# Reshaping a minibinder along the edge of a porin sheet

The starting design was a 93-residue minibinder that lay against the last strand of a porin from Sulfurimonas.

Target sequence, possibly one domain of the protein: MWEFQSWYYNMTGMMDAYYVDFGVQYPFNDDFTLHLMAQYLNEQELSNSGYEASIYGGLCEFVFGDLGINFAYNHSDKKTDKESFSGAGGGTLFTNMDMMIMDNITKDREVDAIVSGLVYNHGSISLLYAYGDFSGKADSLGEKAHIVEQNFNVDYNINDEFLVAFIYVMSEDKQSVLKTEYDYDRTQLMINYNF

Starting binder: MKEEIREEMEELLDFLEERIEEVAAEHPPPGNDFRFYAHIDHDDDHGNHQVSLTLERRYGRNSPVDPELFRVFMELMGLFIEFFELFLEIVRR

Predicted structure:
């Protein structure tokens, strides 16, 4: 089974964005499925906005009944004094976490991001754990970036209309010279009602 | 969705927001240690209500938990649980 998506988006005065992804889903049997995806995002600067990026990535997911294990990777090329704008929200990079996205450290940096995840689905309950490592090489000032995030999510799907979620985020700045805004815990309780 | 149920949900959400703001105003966290806030998203056009309660602790996980701010968070957890019980009562009609 094959899937393909592409789009183009013009943000007047900021950038042109081009995105493509491609995926294959291969069910080995009723209880085991492999999902592979690749993606590419290109952001071309307009009007000296400072937004320019070339980002690619891959995702691999193994599904064993109720259990899923996934791995994602993204790479952003260094663009001197430029940064990414996440495709203007048009497409989700495979390594996006609850709070951390690689854009946060792409300015003037080559960035590699790796995310590993576990998902368990049983009845109305979904459990998710994810661990992300976002590494940026030294910028023009010689400063590296390295952020680690962990997500622990519990979703309780009461019915088709109600979702209750518990969301816990741990974020750590492994480089002591970055701003403290990346050293935090976040606890969130959410009720979502669709009518 | 029945119009009566939607109106009750909107009233409940307004009440919860007001209570959360009152508790937060009584116990404002330090600007750089804890951040406490509620998010309420109400979208009639897409048929969605989302209410979330968030506690952020800045300066890393190794910072000692401030007992006063922890107590405030536990009070707000109690409000959120009461809200959830009322939500369930409305849905079961």
């Amino acid at each position: 089974m094959w899937e393909f998506q592409s789009w183009y988006y013009n943000m007047t005065g900021m950038m042109d964005a081009y995105y493509v992804d491609f995926g294959v889903q291969y069910p080995f049997n009723d209880d085991f499925t492999l999902h592979l995806m690749a993606q590419y995002l290109n952001e071309q600067e307009l009007s000296n906005s400072g937004y320019e990026a070339s980002i690619y990535g891959g995702l691999c997911e193994f599904v064993f009944g109720d259990l899923g294990i996934n791995f994602a990777y993204n790479h952003s090329d260094k663009k001197t004094d430029k940064e990414s704008f996440s495709g203007a929200g048009g497409g989700t990079l495979f390594t996006n976490m609850d709070m951390m996205i690689m854009d946060n450290i792409t300015k003037d940096r080559e960035v590699d991001a790796i995310v590993s995840g576990l998902v368990y689905n049983h009845g109305s309950i979904s459990l998710l754990y994810a661990y992300g490592d976002f590494s940026g090489k030294a910028d023009s000032l010689g400063e590296k970036a390295h952020i680690v995030e962990q997500n622990f999510n519990v979703d309780y799907n009461i019915n088709d209309e109600f979702l209750v979620a518990f969301i816990y985020v741990m974020s750590e700045d492994k480089q002591s010279v970055l701003k403290t805004e990346y050293d935090y815990d976040r606890t969130q309780l959410m009720i979502n009602y669709n009518f | 969705m029945k119009e009566e149920i939607r109106e009750e949900m909107e009233e409940l959400l307004d009440f919860l927001e007001e209570r959360i703001e009152e508790v937060a105003a009584e116990h404002p966290p330090p600007g750089n240690d804890f951040r406490f806030y509620a998010h309420i998203d109400h979208d009639d056009d897409h048929g969605n209500h989302q209410v979330s309660l968030t506690l952020e602790r800045r300066y890393g996980r190794n910072s000692p938990v401030d007992p006063e701010l922890f107590r405030v968070f536990m009070e707000l957890m109690g409000l959120f649980i009461e809200f959830f019980e009322l939500f369930l009562e409305i849905v079961r009609r």

The binder's second strand extended the target's sheet, with Gly47, His49, Val51, Leu53, Leu55 and Arg57 making backbone hydrogen bonds to alternate target residues from Phe195 to Asp185. Its second helix covered a hydrophobic patch that included target Phe162, Leu189 and Ile191. Throughout, residues numbered above 150 are the target's, and the rest are the binder's.

All structures and binding effects here came from computation, not experiment. Each variant was built on and compared with the baseline, the best design up to that point.

## The paired strand and its surroundings

The variant p.Ile5Leu + p.Asn48Asp + p.Leu53His was predicted to bind far worse. Asn48 had hydrogen-bonded to target Asn192 and Asn194, and Leu53 had paired with Leu189. Polar histidine may have suited that greasy neighbour poorly, but no reliable bound structure emerged to show this.

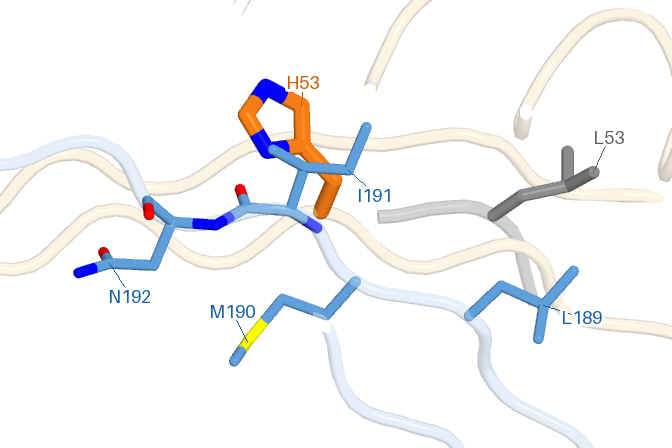
The p.Leu53His site, overlaid on the earlier pose, with the old side chain gray, the new one orange and target Leu189 to Asn192 blue. In every panel, a dashed line is a polar contact in that particular model; some don't hold up in repeat predictions, and the text doesn't count them.

For p.Asp44Leu + p.Leu53Asp + p.Phe80Ile, the prediction was a strongly destabilized complex. The binder could not be placed with confidence. Burying a charge beside Leu189 is a plausible cause, as is shrinking Phe80, which had covered Leu189, Met190 and Ile191.

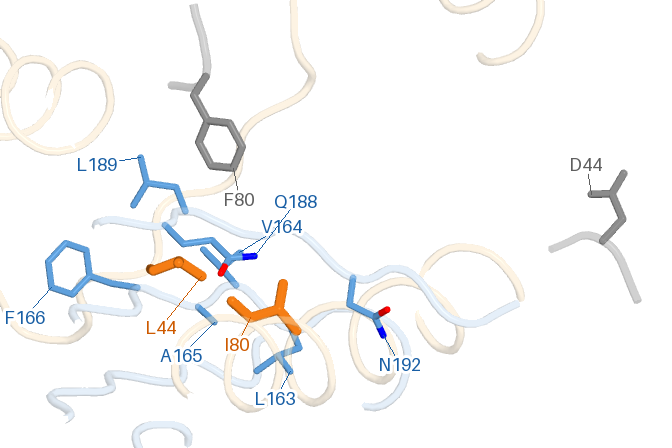
The p.Phe80Ile and p.Asp44Leu sites, overlaid on the earlier pose, with target residues including Val164, Leu189 and Asn192.

Combining p.Ile5Lys + p.His49Tyr + p.Thr54Ile + p.Tyr59Ile was predicted to be helpful. Tyr49 added packing against Tyr193, Ile54 reached Gln188 as well as Arg186, and Ile59 lay against Asp183 and Tyr184 instead of Thr180. Position 5 had no lasting contact either way. The extra packing probably helped, though no single substitution could be credited, and all four entered the baseline.

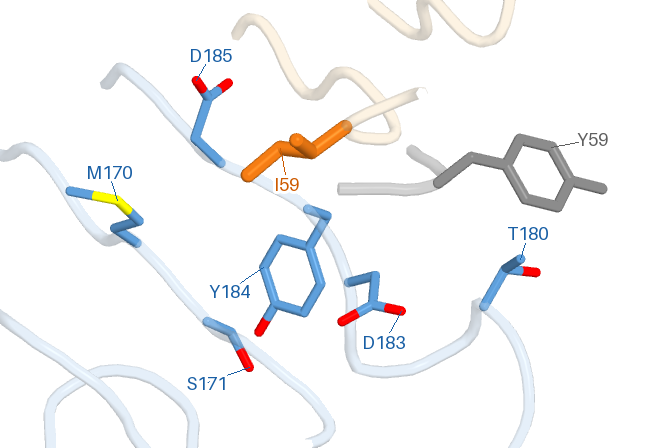
The p.Tyr59Ile site, with target residues including Thr180, Asp183 and Tyr184.

With p.Leu53Asn + p.Phe80Leu + p.Val91Thr, the design was predicted to bind more weakly. Asn53 kept the backbone pairing, and Thr91 still met Phe162 and Tyr193. Leu80, however, reached only Leu189, and Glu56 lost its salt bridge to Arg186. Thinner hydrophobic cover may have contributed.

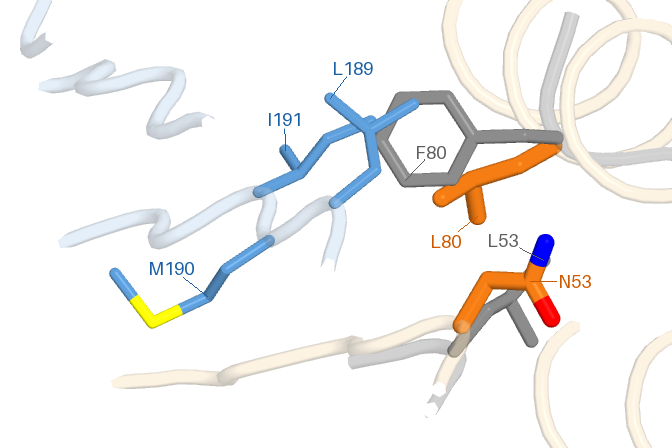
The p.Phe80Leu and p.Leu53Asn sites beside target Leu189, Met190 and Ile191.

The set p.Gly47Glu + p.Arg58Pro + p.Ile59Met was predicted to be harmless but no improvement, so it was not kept. Glu47 gained packing against Phe195 and Pro58 against Lys179, while Met59 lacked the backbone bond to Asp183. Gains and losses may have cancelled.

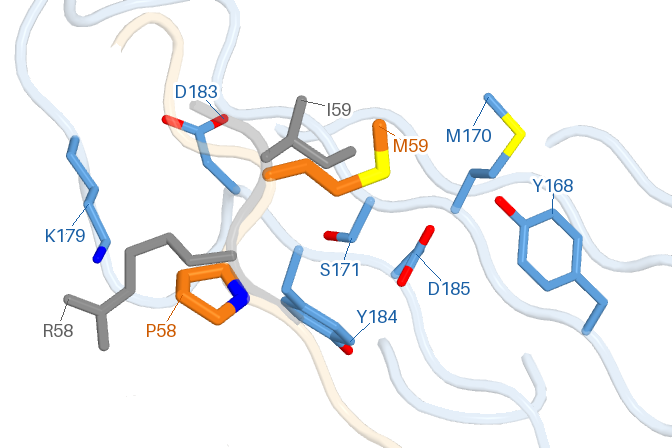
The p.Ile59Met and p.Arg58Pro sites, with target residues including Lys179, Asp183 and Tyr184.

The variant p.Met1His + p.Leu53Tyr + p.Leu88Lys + p.Val91Ala was predicted to be very harmful. Met1 had touched Phe195, and Leu88 and Val91 had rested on Phe162. With no dependable pose, crowding by Tyr53 and a misplaced charge at Lys88 remained conjectures.

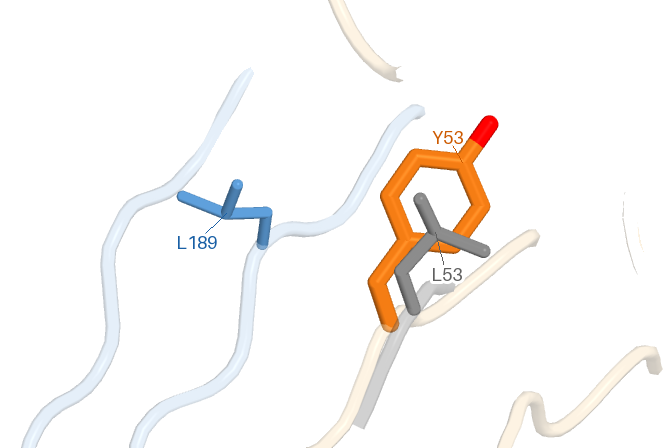
The p.Leu53Tyr site beside target Leu189.

Introducing p.Gln50Ser + p.Leu53Ser + p.Leu55Glu + p.Arg58Ser was predicted to destabilize the complex greatly. Its bound arrangement was uncertain. The leucines opposite Leu189 and Thr187 had both become polar, which probably stripped the seam of hydrophobic surface.

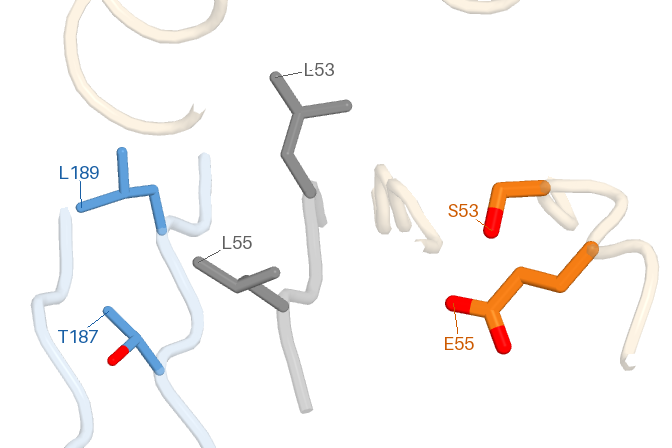
The p.Leu55Glu and p.Leu53Ser sites, overlaid on the earlier pose, with target Thr187 and Leu189.

## Both faces of the shared sheet

A binder carrying p.Ser52Tyr + p.Glu56Arg + p.Arg58Leu was predicted to bind worse. Side chains alternate along a strand, so these lay on the face opposite Leu53. Tyr52 kept contact with Met190 but lost serine's hydrogen bond to Gln188. Reversing the charge at 56 removed the salt bridge to Arg186, and a new bond to the Glu181 backbone apparently did not compensate.

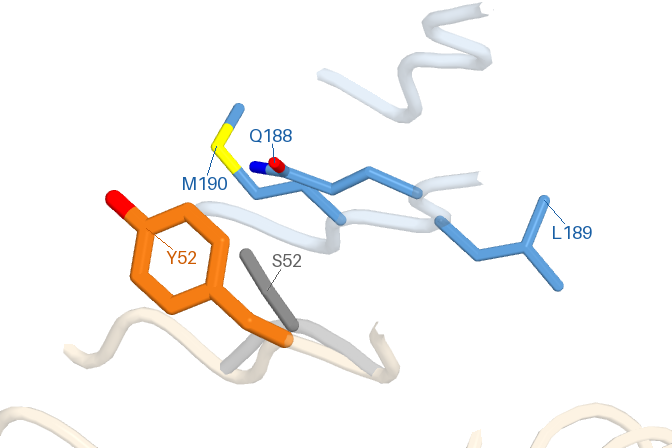
The p.Ser52Tyr site with target Gln188, Leu189 and Met190.

The variant p.Met1Leu + p.Tyr49Met + p.Val51Ile + p.Phe80Met was predicted to bind about as well as the baseline, which stayed unchanged. Met49 gave up packing against Tyr193, and Met80 against Met190. Backbone pairing at 49 and 51 survived, however, and Met80 still spanned Leu189 and Ile191, which may explain the tolerance.

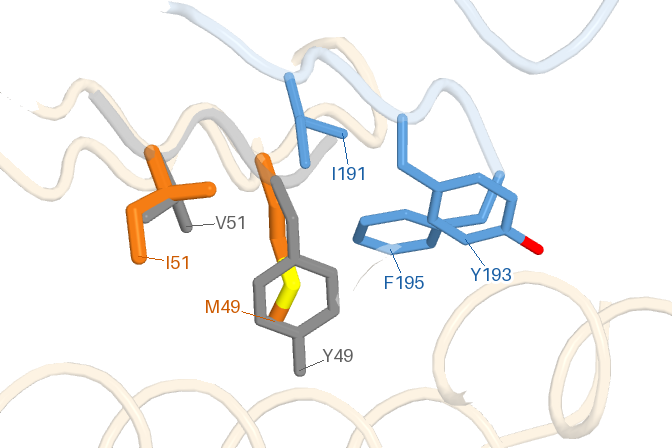
The p.Tyr49Met and p.Val51Ile sites with target Ile191, Tyr193 and Phe195.

Together, p.Ser52Leu + p.Leu53Ile + p.Leu76Met were predicted to stabilize the complex, and were carried forward. The binder shifted: Ile53 paired with and leaned on Ile191 instead of pairing with Leu189, while Gly47 and Tyr49 lost their backbone bonds. Leu52 touched Met190 but not Gln188, and Met76 had no steady partner. Isoleucine is hydrophobic and favors strands, a possible advantage, though the shift obscured each substitution's role.

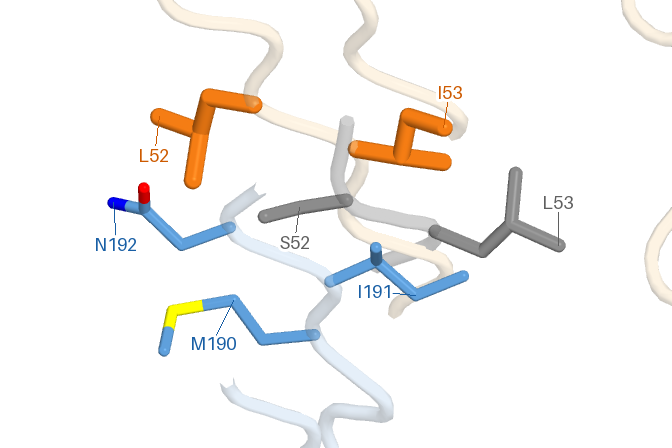
The p.Ser52Leu and p.Leu53Ile sites with target Met190, Ile191 and Asn192, the old binder overlaid on the new pose.

## The strand ends and the second helix

With p.Arg61Pro + p.Phe73Tyr + p.Val91Ala, the design was predicted to bind more tightly, and it became the baseline. Pro61 surrendered arginine's contacts, including a salt bridge to Asp185. Tyr73 gained contact with Thr187, and Ala91 met Phe162 as well as Tyr193. The pose moved again, restoring the bond between Gly47 and Phe195, so a better overall fit may have outweighed the losses.

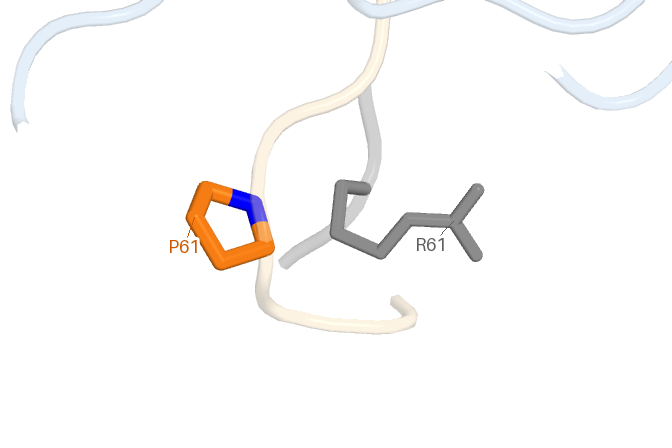
The p.Arg61Pro site, the old binder overlaid on the new pose, with no target residue near enough to draw.

The pair p.His42Phe + p.Tyr49Met was predicted to be helpful and was retained. Phe42 settled against Phe195, whereas histidine had made no steady contact. Met49 kept its backbone bond but lost tyrosine's packing on Tyr193 and Phe195. Met49 had earlier appeared in a neutral variant, which suggests, without proving, that the new aromatic contact mattered more.

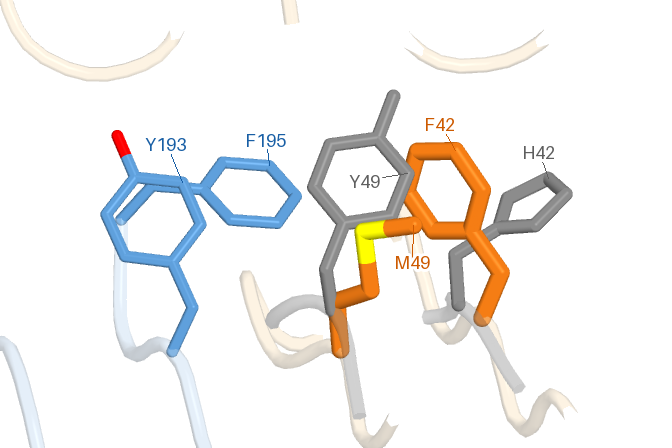
The p.Tyr49Met and p.His42Phe sites with target Tyr193 and Phe195.

For p.Tyr37Thr + p.Met76Ile, much weaker binding was predicted. Tyr37 had hydrogen-bonded to Arg186, and Met76 had by now come to rest on Thr187 and Leu189. Neither replacement held a target contact, probably because both were too short.

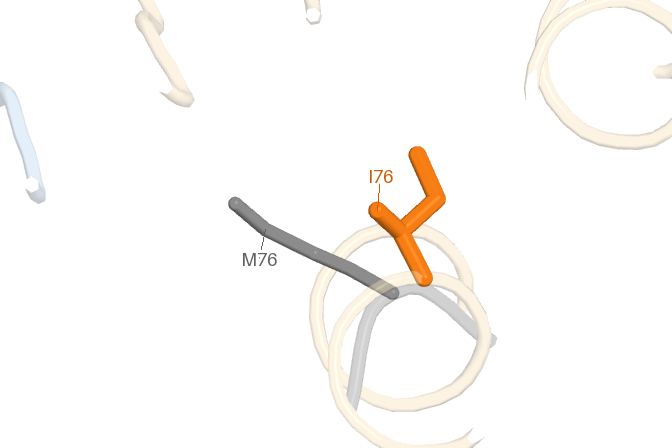
The p.Met76Ile site, the old binder overlaid on the new pose, with no target residue near enough to draw.

The variant p.Asn48His + p.Phe80Met was predicted to be harmful. His48 kept the hydrogen bond to Asn194 but lost the one to Asn192. Met80 touched Thr187 and Leu189, abandoning Val164, Met190 and Ile191. Methionine had been tolerated here in another combination, so either His48 or the altered surroundings could have made the difference.

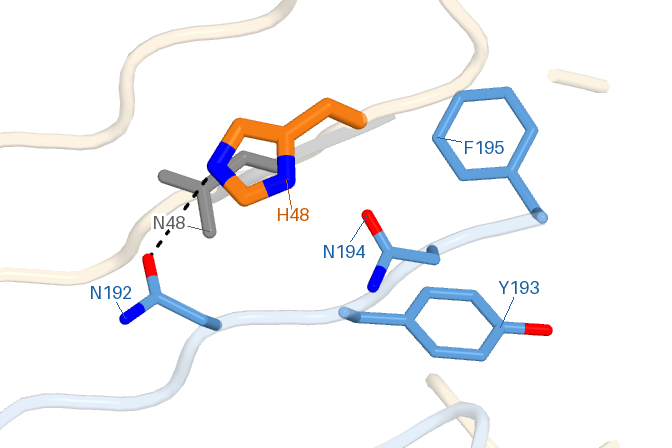
The p.Asn48His site with target Asn192 to Phe195, the old binder overlaid on the new pose.

## Around target Arg186 and Thr187

Making p.Ile54Asp + p.Arg57Leu + p.Phe87Met was predicted to destabilize the complex severely. Asp54 formed a salt bridge with Arg186, but Tyr37 lost its bond to that residue. Leu57 could not maintain the salt bridge to Asp185, and Met87 no longer reached Tyr193. The new charge pair apparently could not repay these losses.

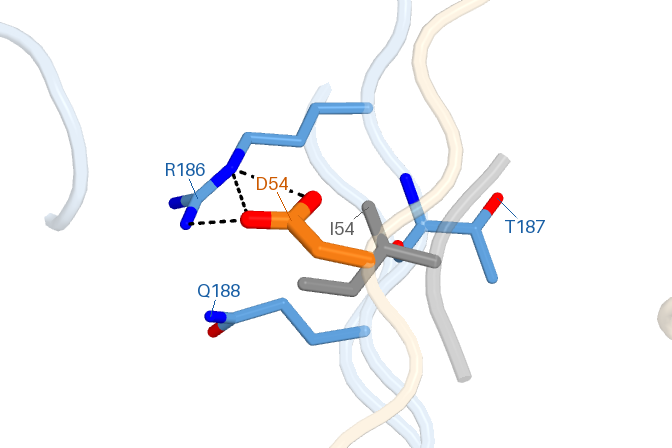
The p.Ile54Asp site with target Arg186, Thr187 and Gln188.

The variant p.Leu55His + p.Pro61Gln was predicted to bind far worse. His55 still paired with Thr187, and position 61 had little contact before or after. Yet Tyr73 and Met76 both lost touch with Thr187, suggesting that histidine disturbed the packing between strand and helix.

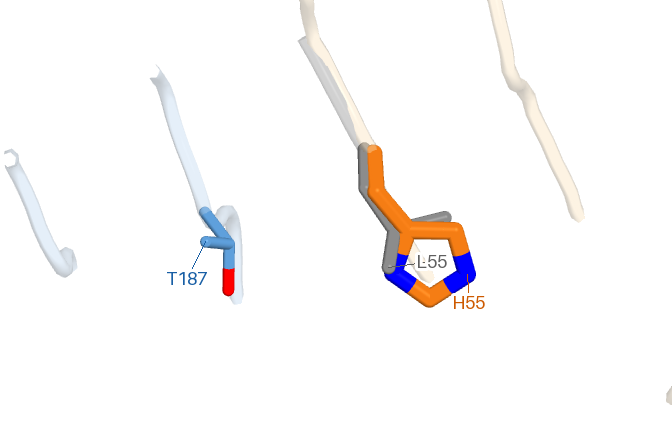
The p.Leu55His site beside target Thr187.

## The whole interface

The best design was the baseline reached with p.His42Phe + p.Tyr49Met. It was predicted to bind far better than the start, with a confidently modelled interface. It also carried Lys5, Leu52, Ile53, Ile54, Ile59, Pro61, Tyr73, Met76 and Ala91 from earlier variants.

Final binder: MKEEKREEMEELLDFLEERIEEVAAEHPPPGNDFRFYAHIDFDDDHGNMQVLIILERRIGPNSPVDPELFRVYMEMMGLFIEFFELFLEIARR

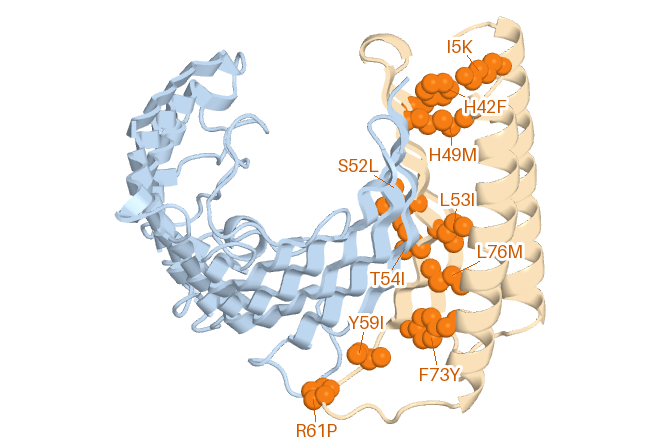
The final complex, with the target pale blue, the binder pale orange and side chains that differ from the start as orange spheres.

The predictions favor a binder strand paired along target Asp185 to Phe195, with aliphatic side chains in its middle: isoleucine or leucine at 53, leucine at 52 and 55, and isoleucine at 54. They also favor hydrophobic cover from the helix, with Tyr73 and a long Met76 over Thr187, and phenylalanines at 80, 84 and 87 around Ile191. An aromatic residue at 42 appears to suit target Phe195.

Among polar contacts, the favored designs kept Asn48 facing Asn192 and Asn194, Tyr37 and Glu56 engaging Arg186, and Arg57 opposite Asp185. The predictions argue against polar or charged residues at 53 and 55, shortening 37 and 76 together, and removing the matching charges at 56 and 57. Because every variant combined substitutions, each of these preferences remains an inference.